A minibinder for a DUF3088 domain-containing protein

The target was a DUF3088 domain-containing protein from Alphaproteobacteria.

Target sequence: MKDTLYILTPGFEDPAYPGKTFYCWHCALMEGVLASFPDLADRLDVRRIAWPKPRRDVAELLGEDNQSLPVLILAEGGFINDKDAILAALTERHGFPHPHP

Starting binder sequence: MKEEEKKLVARITFKNGSTVEVYVYERNGKYYAEFDIYDKNGEYKFNMVFYSSDDDEPLEEIIERGIRFIERLLQ

Modelled complex:
């Protein structure tokens, strides 16, 4: 069973800001890391989901209060929804290079 | 579905000065252990949550897995 990384699909609209499209900074970072190391990225199950809540796949698994993305779901049971902690876990578990300081 | 309120069950200080607060809650009949991580200055950094992938895993083991994981991550 693989670790699963959930990422927001870029180019979404937010009704609070009509007329604009957005991307999530932290999800874009994850996409760049995955694209840079495709052999390592193949160790993950990467899923892209739409911005509007409820984000049902995530909410059903983690609860409605834990829908922020990106989120890393650990194969043995657990989740990490902090960008820096996700990157650290990718290094520790899957051998991704460290983010440069 | 309604989640139980979190209960603080442990506070751990590591040698590097980081602290971790361990909260437990229940959701859909499963236990979750949330670890809130603070740096050496007492500032909140992030959290992680651990839960059973097997319905038989006792809460104590979930907490132990979380502690070991965080120790490796914070090294």

All structures and binding outcomes here were computed predictions, not measurements.

When the binder substitutions Y25I, R27V, Y32S and R65L were modeled, the complex was greatly destabilized, and no reliable pose emerged. Y25 had only grazed the target, but the others had hydrogen-bonded to its backbone: R27 to target A59, E60 and L61, Y32 to target L61, and R65 to target E76 and G77. The shorter replacements probably could not keep those bonds, though no single substitution could be blamed.

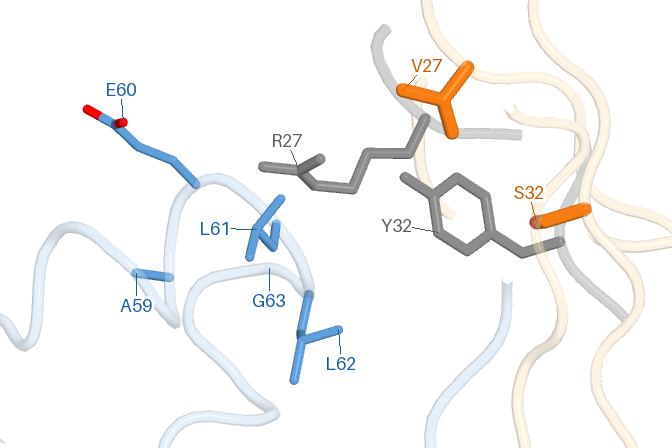
R27V and Y32S near target A59 to G63, with old side chains gray, new ones orange and target residues blue. Only one of the repeated predictions is pictured each time, with dashes for its possible hydrogen bonds; the description keeps to bonds found in a majority of the models.

With M48E, the binder was predicted to rank far below the running best, still the starting design. M48, on the fourth strand, had rested against target I80. The variant could not be placed with confidence, probably because burying a carboxylate against a hydrocarbon side chain is costly.

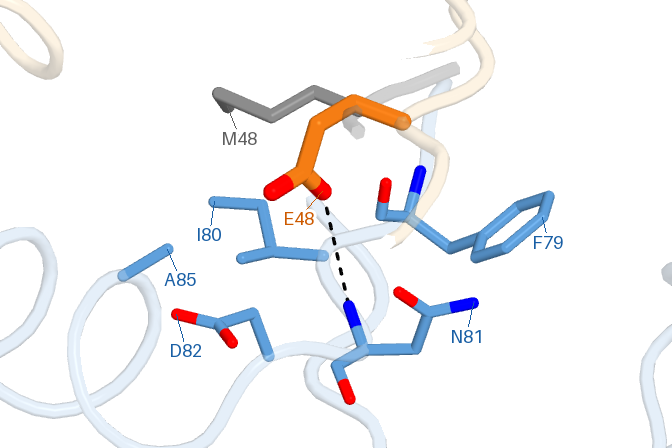
M48E near target F79, I80 and D82.

Due to V49P and L73F, the modeled interaction was severely undermined, leaving the pose uncertain. V49, on the fourth strand, had paired backbone to backbone with target F79, while L73, on the helix, had touched target A88. Proline lacks the amide hydrogen used in strand pairing, and phenylalanine may have been too bulky; either could explain the loss.

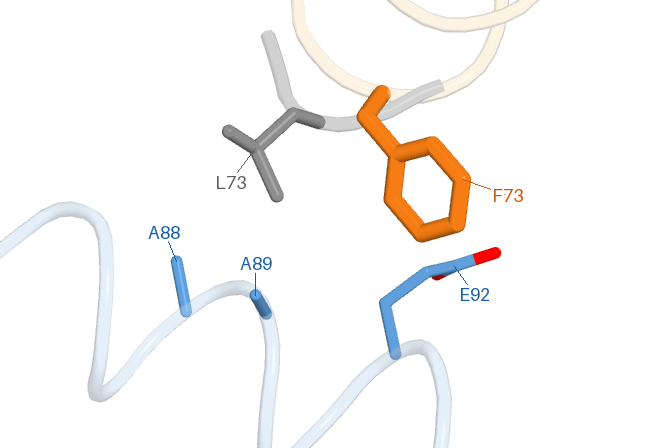
L73F, overlaid on the earlier pose, near target A88, A89 and E92.

For R27K with F50W, the prediction was unfavorable. On the second strand, lysine lost arginine's backbone hydrogen bonds and merely brushed target L62 and G63, while W50 met target L74 as F50 had. The bonds from Y32 to target L61 and Y51 to target G77 also disappeared, suggesting a wider loosening.

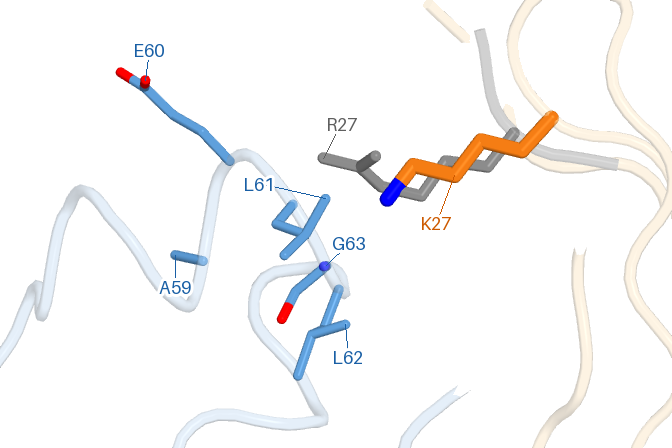
R27K near target A59 to G63.

The design carrying E57K and R65F was expected to bind better, and became the running best. Loop position 57 made no lasting contact with either side chain. On the helix, R65's hydrogen bonds to the backbone of target E76 and G77 gave way to a ring lying against target E76. Packing may have served better here, although the charge reversal at 57 could also have helped near this acidic residue.

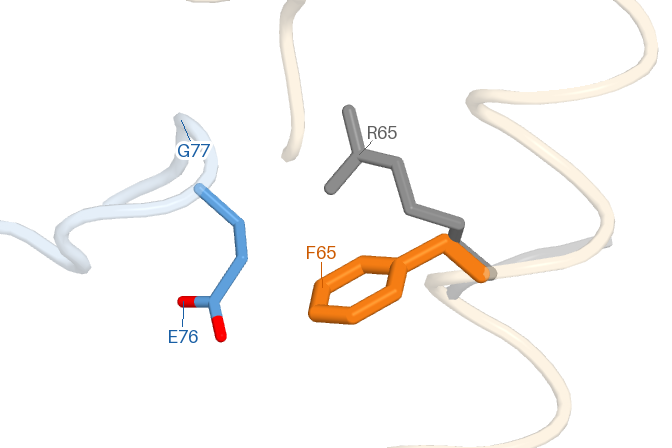
R65F near target E76 and G77.

When R11Q and D55G were modeled, the complex was stabilized, and both were carried forward. Neither position, on the first strand and in a loop respectively, steadily touched the target before or after. However, binder S53 gained hydrogen bonds to the backbone of target A75 and E76, perhaps because a flexible glycine nearby let the loop settle.

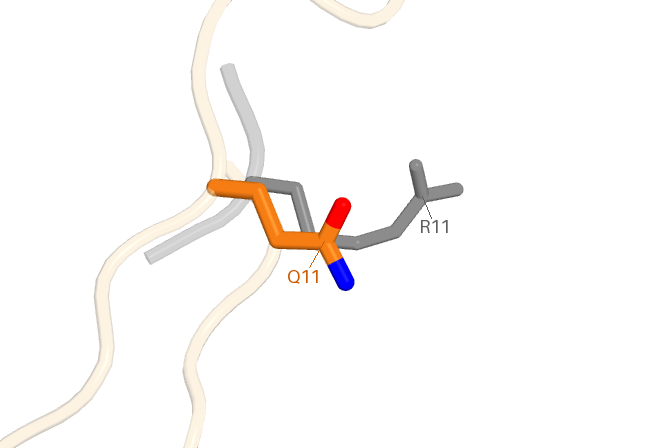
R11Q, with no target residue close enough to draw.

With M48W, Y51N, K57N and R72H, the binder ranked far below the running best in predicted binding, and had no dependable pose. K57 had only skimmed target E76, but M48 had covered target I80, Y51 had lain against target G77 and G78, and R72 had formed a salt bridge with target E92. Too many contacts were at stake to isolate a cause.

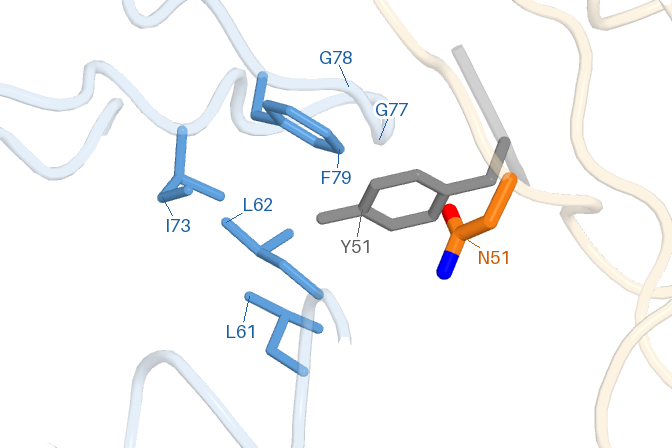
Y51N, overlaid on the earlier pose, near target L61, G77 and G78.

Due to K2Y and L73Y, the computed interaction was greatly weakened. Position 2 made no stable contact either way. L73 had sat against target A88 and A89, whereas tyrosine shifted to target A85 and A88. As with the earlier phenylalanine, a large ring may have fitted poorly against this alanine-lined helix face.

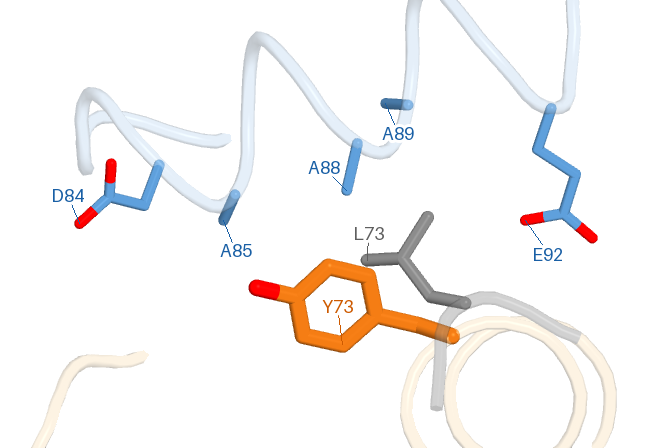
L73Y near target A85, A88 and A89.

For R27F alone, the prediction was favorable, and this design became the running best. Arginine's backbone hydrogen bonds were exchanged for ring packing across target L61, L62 and G63, and Y32 regained a lapsed bond to target L61. These gains apparently outweighed both the lost bonds and a new approach of binder E3 to the like-charged target D65.

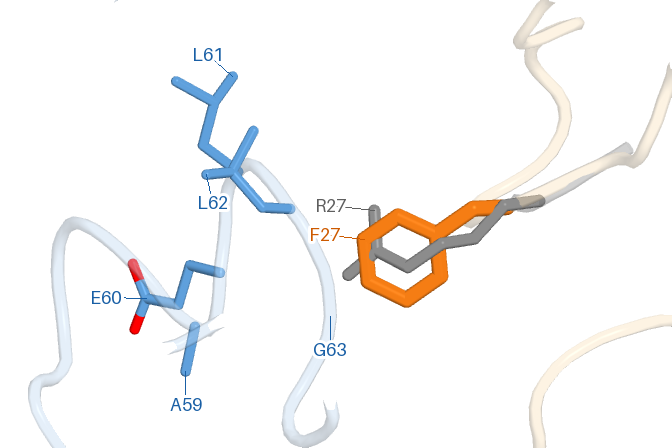
R27F near target L61, L62 and G63.

The Y51W design was expected to bind worse. In the loop after the fourth strand, tryptophan kept tyrosine's backbone bond to target G77 and its packing with target L61, G77 and G78, and also reached target L62, I73 and F79. Binder N28 and S53 gained contacts too, so the contacts did not explain the decline.

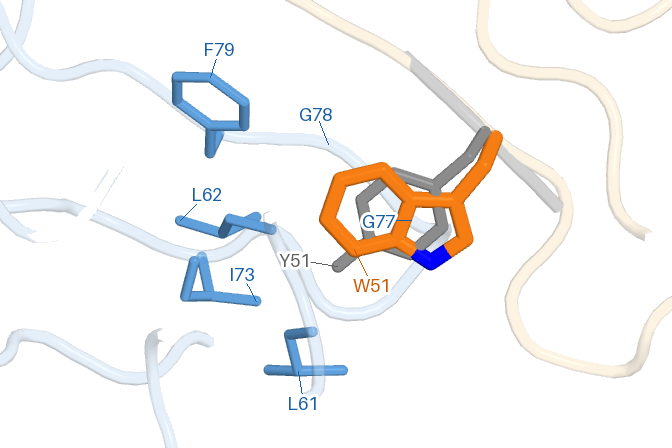
Y51W near target L61, L62, I73 and G77 to F79.

When M48Y and R72I were modeled, the complex was strongly destabilized, with no clear docking position. Isoleucine could not maintain the helix's salt bridge to target E92, and tyrosine may have crowded target I80 where flexible methionine had fitted. The two effects could not be separated.

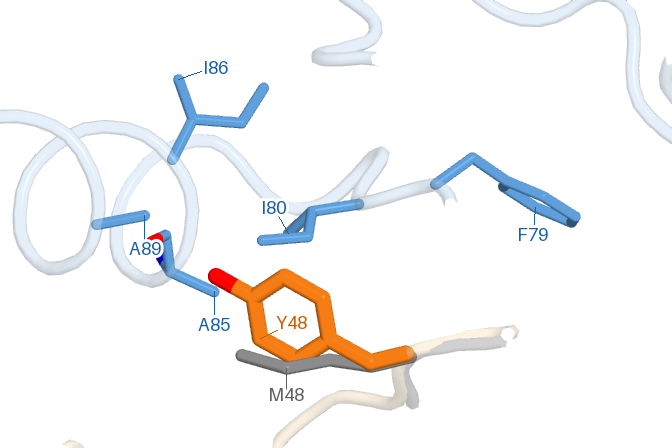
M48Y, overlaid on the earlier pose, near target I80, A85 and I86.

With S53P and Q75N, the binder was predicted to rank alongside the running best, which was retained. Proline traded serine's hydrogen bonds to the backbone of target E76 for packing against target E76 and G77, while terminal residue 75 lost a faint contact with target E92. The serine's bonds therefore appeared replaceable.

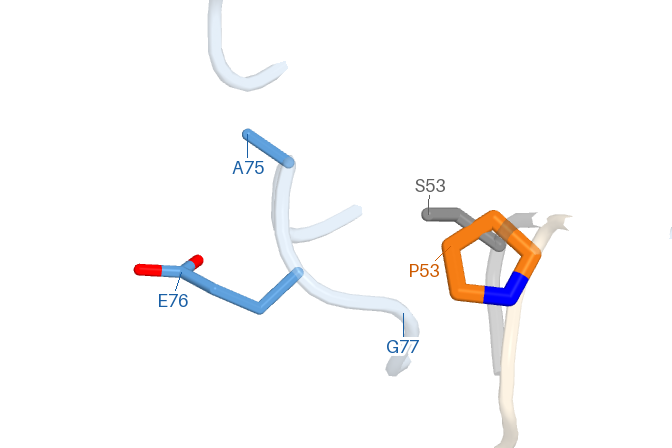
S53P near target A75, E76 and G77.

Due to M1S, M48I, S53P and L59V, the modeled interaction was reinforced, and all four entered the running best. Positions 1 and 59 lacked persistent target contacts, P53 again lay against target E76 and G77, and I48 took over the contact with target I80. Since S53P had appeared in a neutral design, the compact, branched isoleucine was a plausible contributor, but it was never tested alone.

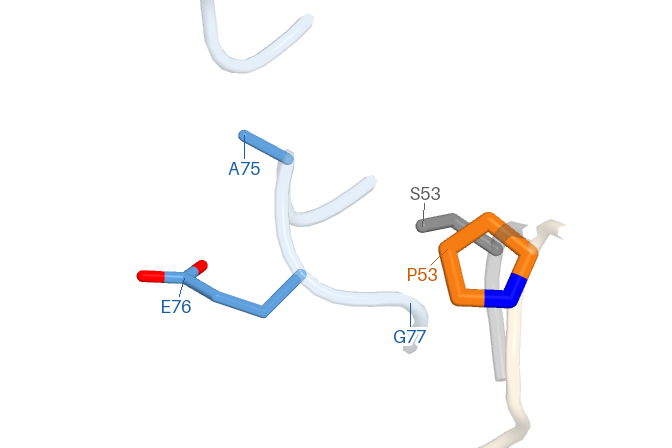
S53P beside target A75 to G77.

For E5P with Y51W, the prediction was unfavorable. Loop position 5 had no steady contact in either form. W51 again kept its backbone bond and spread onto target L62 and F79, while binder Q75 lost a hydrogen bond it had acquired with target E92. The result echoed that of Y51W alone.

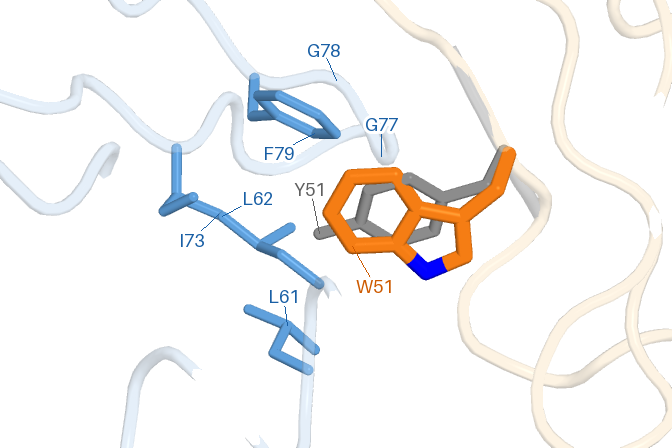
Y51W near target L61, L62 and G77 to F79.

The design combining E26L and Y51W was expected to bind worse. Position 26, on the second strand, did not engage the target, and tryptophan made the same enlarged footprint. Y51W was common to three declines and was their likely cause, perhaps through strain that the contacts did not reveal.

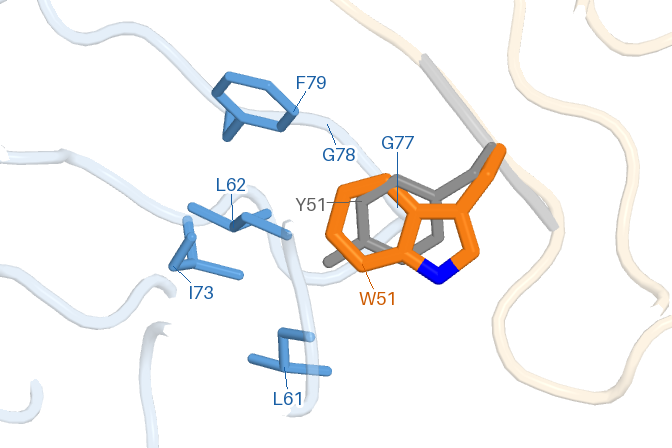
Y51W beside target L61, L62, I73 and F79.

When K2H, Y25W, F27Y and F46Y were modeled, the complex was destabilized. Positions 2 and 25 lost marginal contacts, while Y46 preserved the packing against target D82 and A85. Y27 kept target G63 but lost target L61 and L62. Its added hydroxyl may have displaced the ring, although the other substitutions could have contributed.

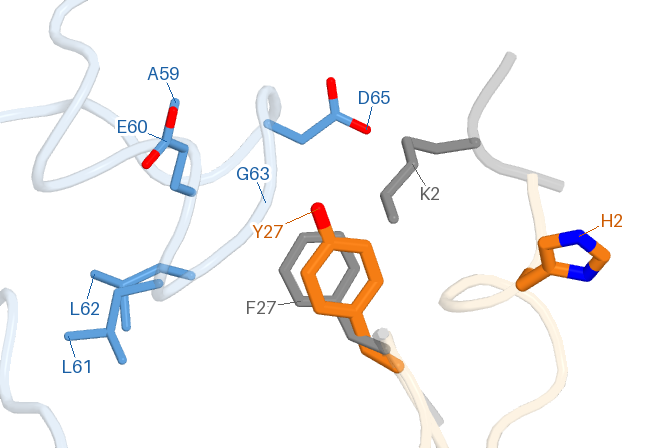
F27Y and K2H near target L61, L62, G63 and D65.

With E26L, Y32R, Y38F and N47S, the binder was predicted to rank level with the running best, and none was kept. Only position 32, on the third strand, consistently met the target. Arginine bonded to the backbone of target L61 and L62, where tyrosine had reached only the former. However, F27 and Y51 both lost contact with target L61, and Q75 lost its bond to target E92.

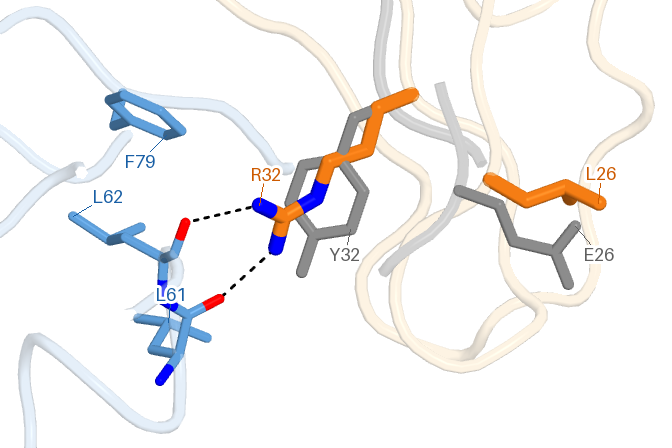
Y32R and E26L, shown with target L61, L62 and F79.

Under Y32R and N47S alone, the computed strength of the interaction was essentially undisturbed, and the running best stood. The same contacts were gained and lost, suggesting that E26L and Y38F had mattered little and that arginine's extra bonding roughly offset the losses around it.

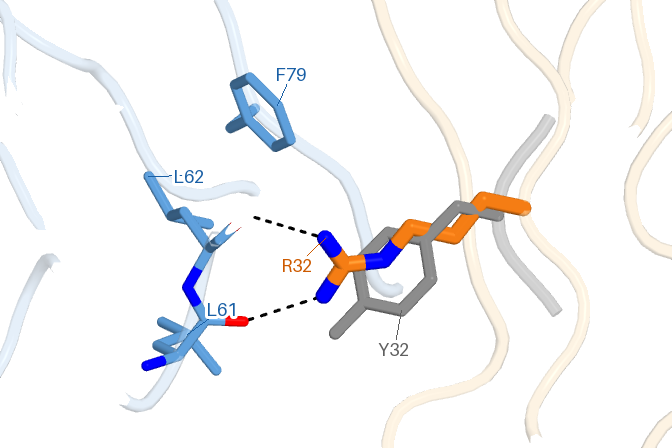
Y32R near target L61, L62 and F79.

For Y51M with L73V, the prediction was strongly unfavorable, and no trustworthy pose was found. Methionine removed the ring from a residue that had lain against target L61, G77 and G78, while valine shortened the side chain facing target A88 and A89. Either or both may have left the surfaces poorly matched.

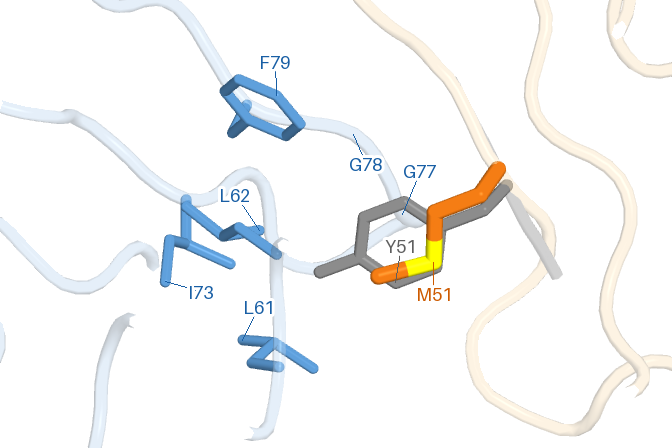
Y51M near target L61, G77 and G78.

The best design overall carried M1S, R11Q, R27F, M48I, S53P, D55G, E57K, L59V and R65F. It had a confidently modeled interface and was predicted to bind far better than the start.

Final binder sequence: SKEEEKKLVAQITFKNGSTVEVYVYEFNGKYYAEFDIYDKNGEYKFNIVFYSPDGDKPVEEIIEFGIRFIERLLQ

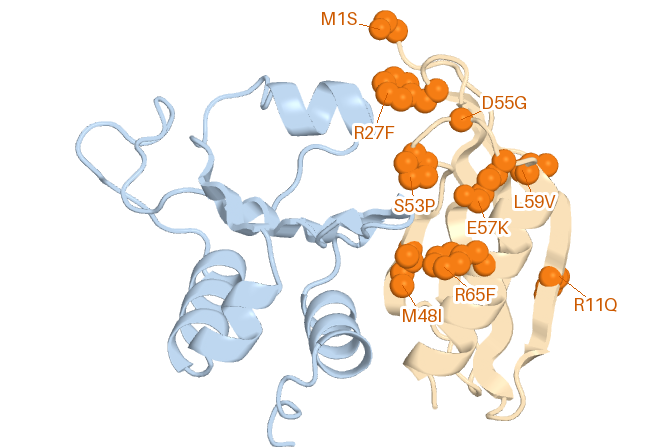
The final complex, with the target pale blue, the binder pale orange and side chains that differ from the start as orange spheres.

The predictions favored a binder that paired its backbone with the target's, V49 with target F79 and Y51 with target G77, and surrounded that pairing with nonpolar side chains. These included an aliphatic residue at 48 against target I80, leucine at 73 against target A88 and A89, and the retained F46, F50 and F69. At the margins they favored phenylalanine at 27 over target L61 to G63, and tyrosine at 51. F65 and P53 against target E76, and the loop glycine at 55, belonged to improved designs, though none was tested alone. The best design also kept R72's salt bridge to target E92, while position 32 accepted tyrosine or arginine as a donor to the target backbone.

The predictions disfavored tryptophan at 51, despite its broader contact, and glutamate at 48. On the weaker evidence of combined substitutions, they also disfavored proline at 49, aromatic rings at 48 or 73, smaller residues at 51 or 73, valine, lysine or tyrosine at 27, and the loss of arginine at 72.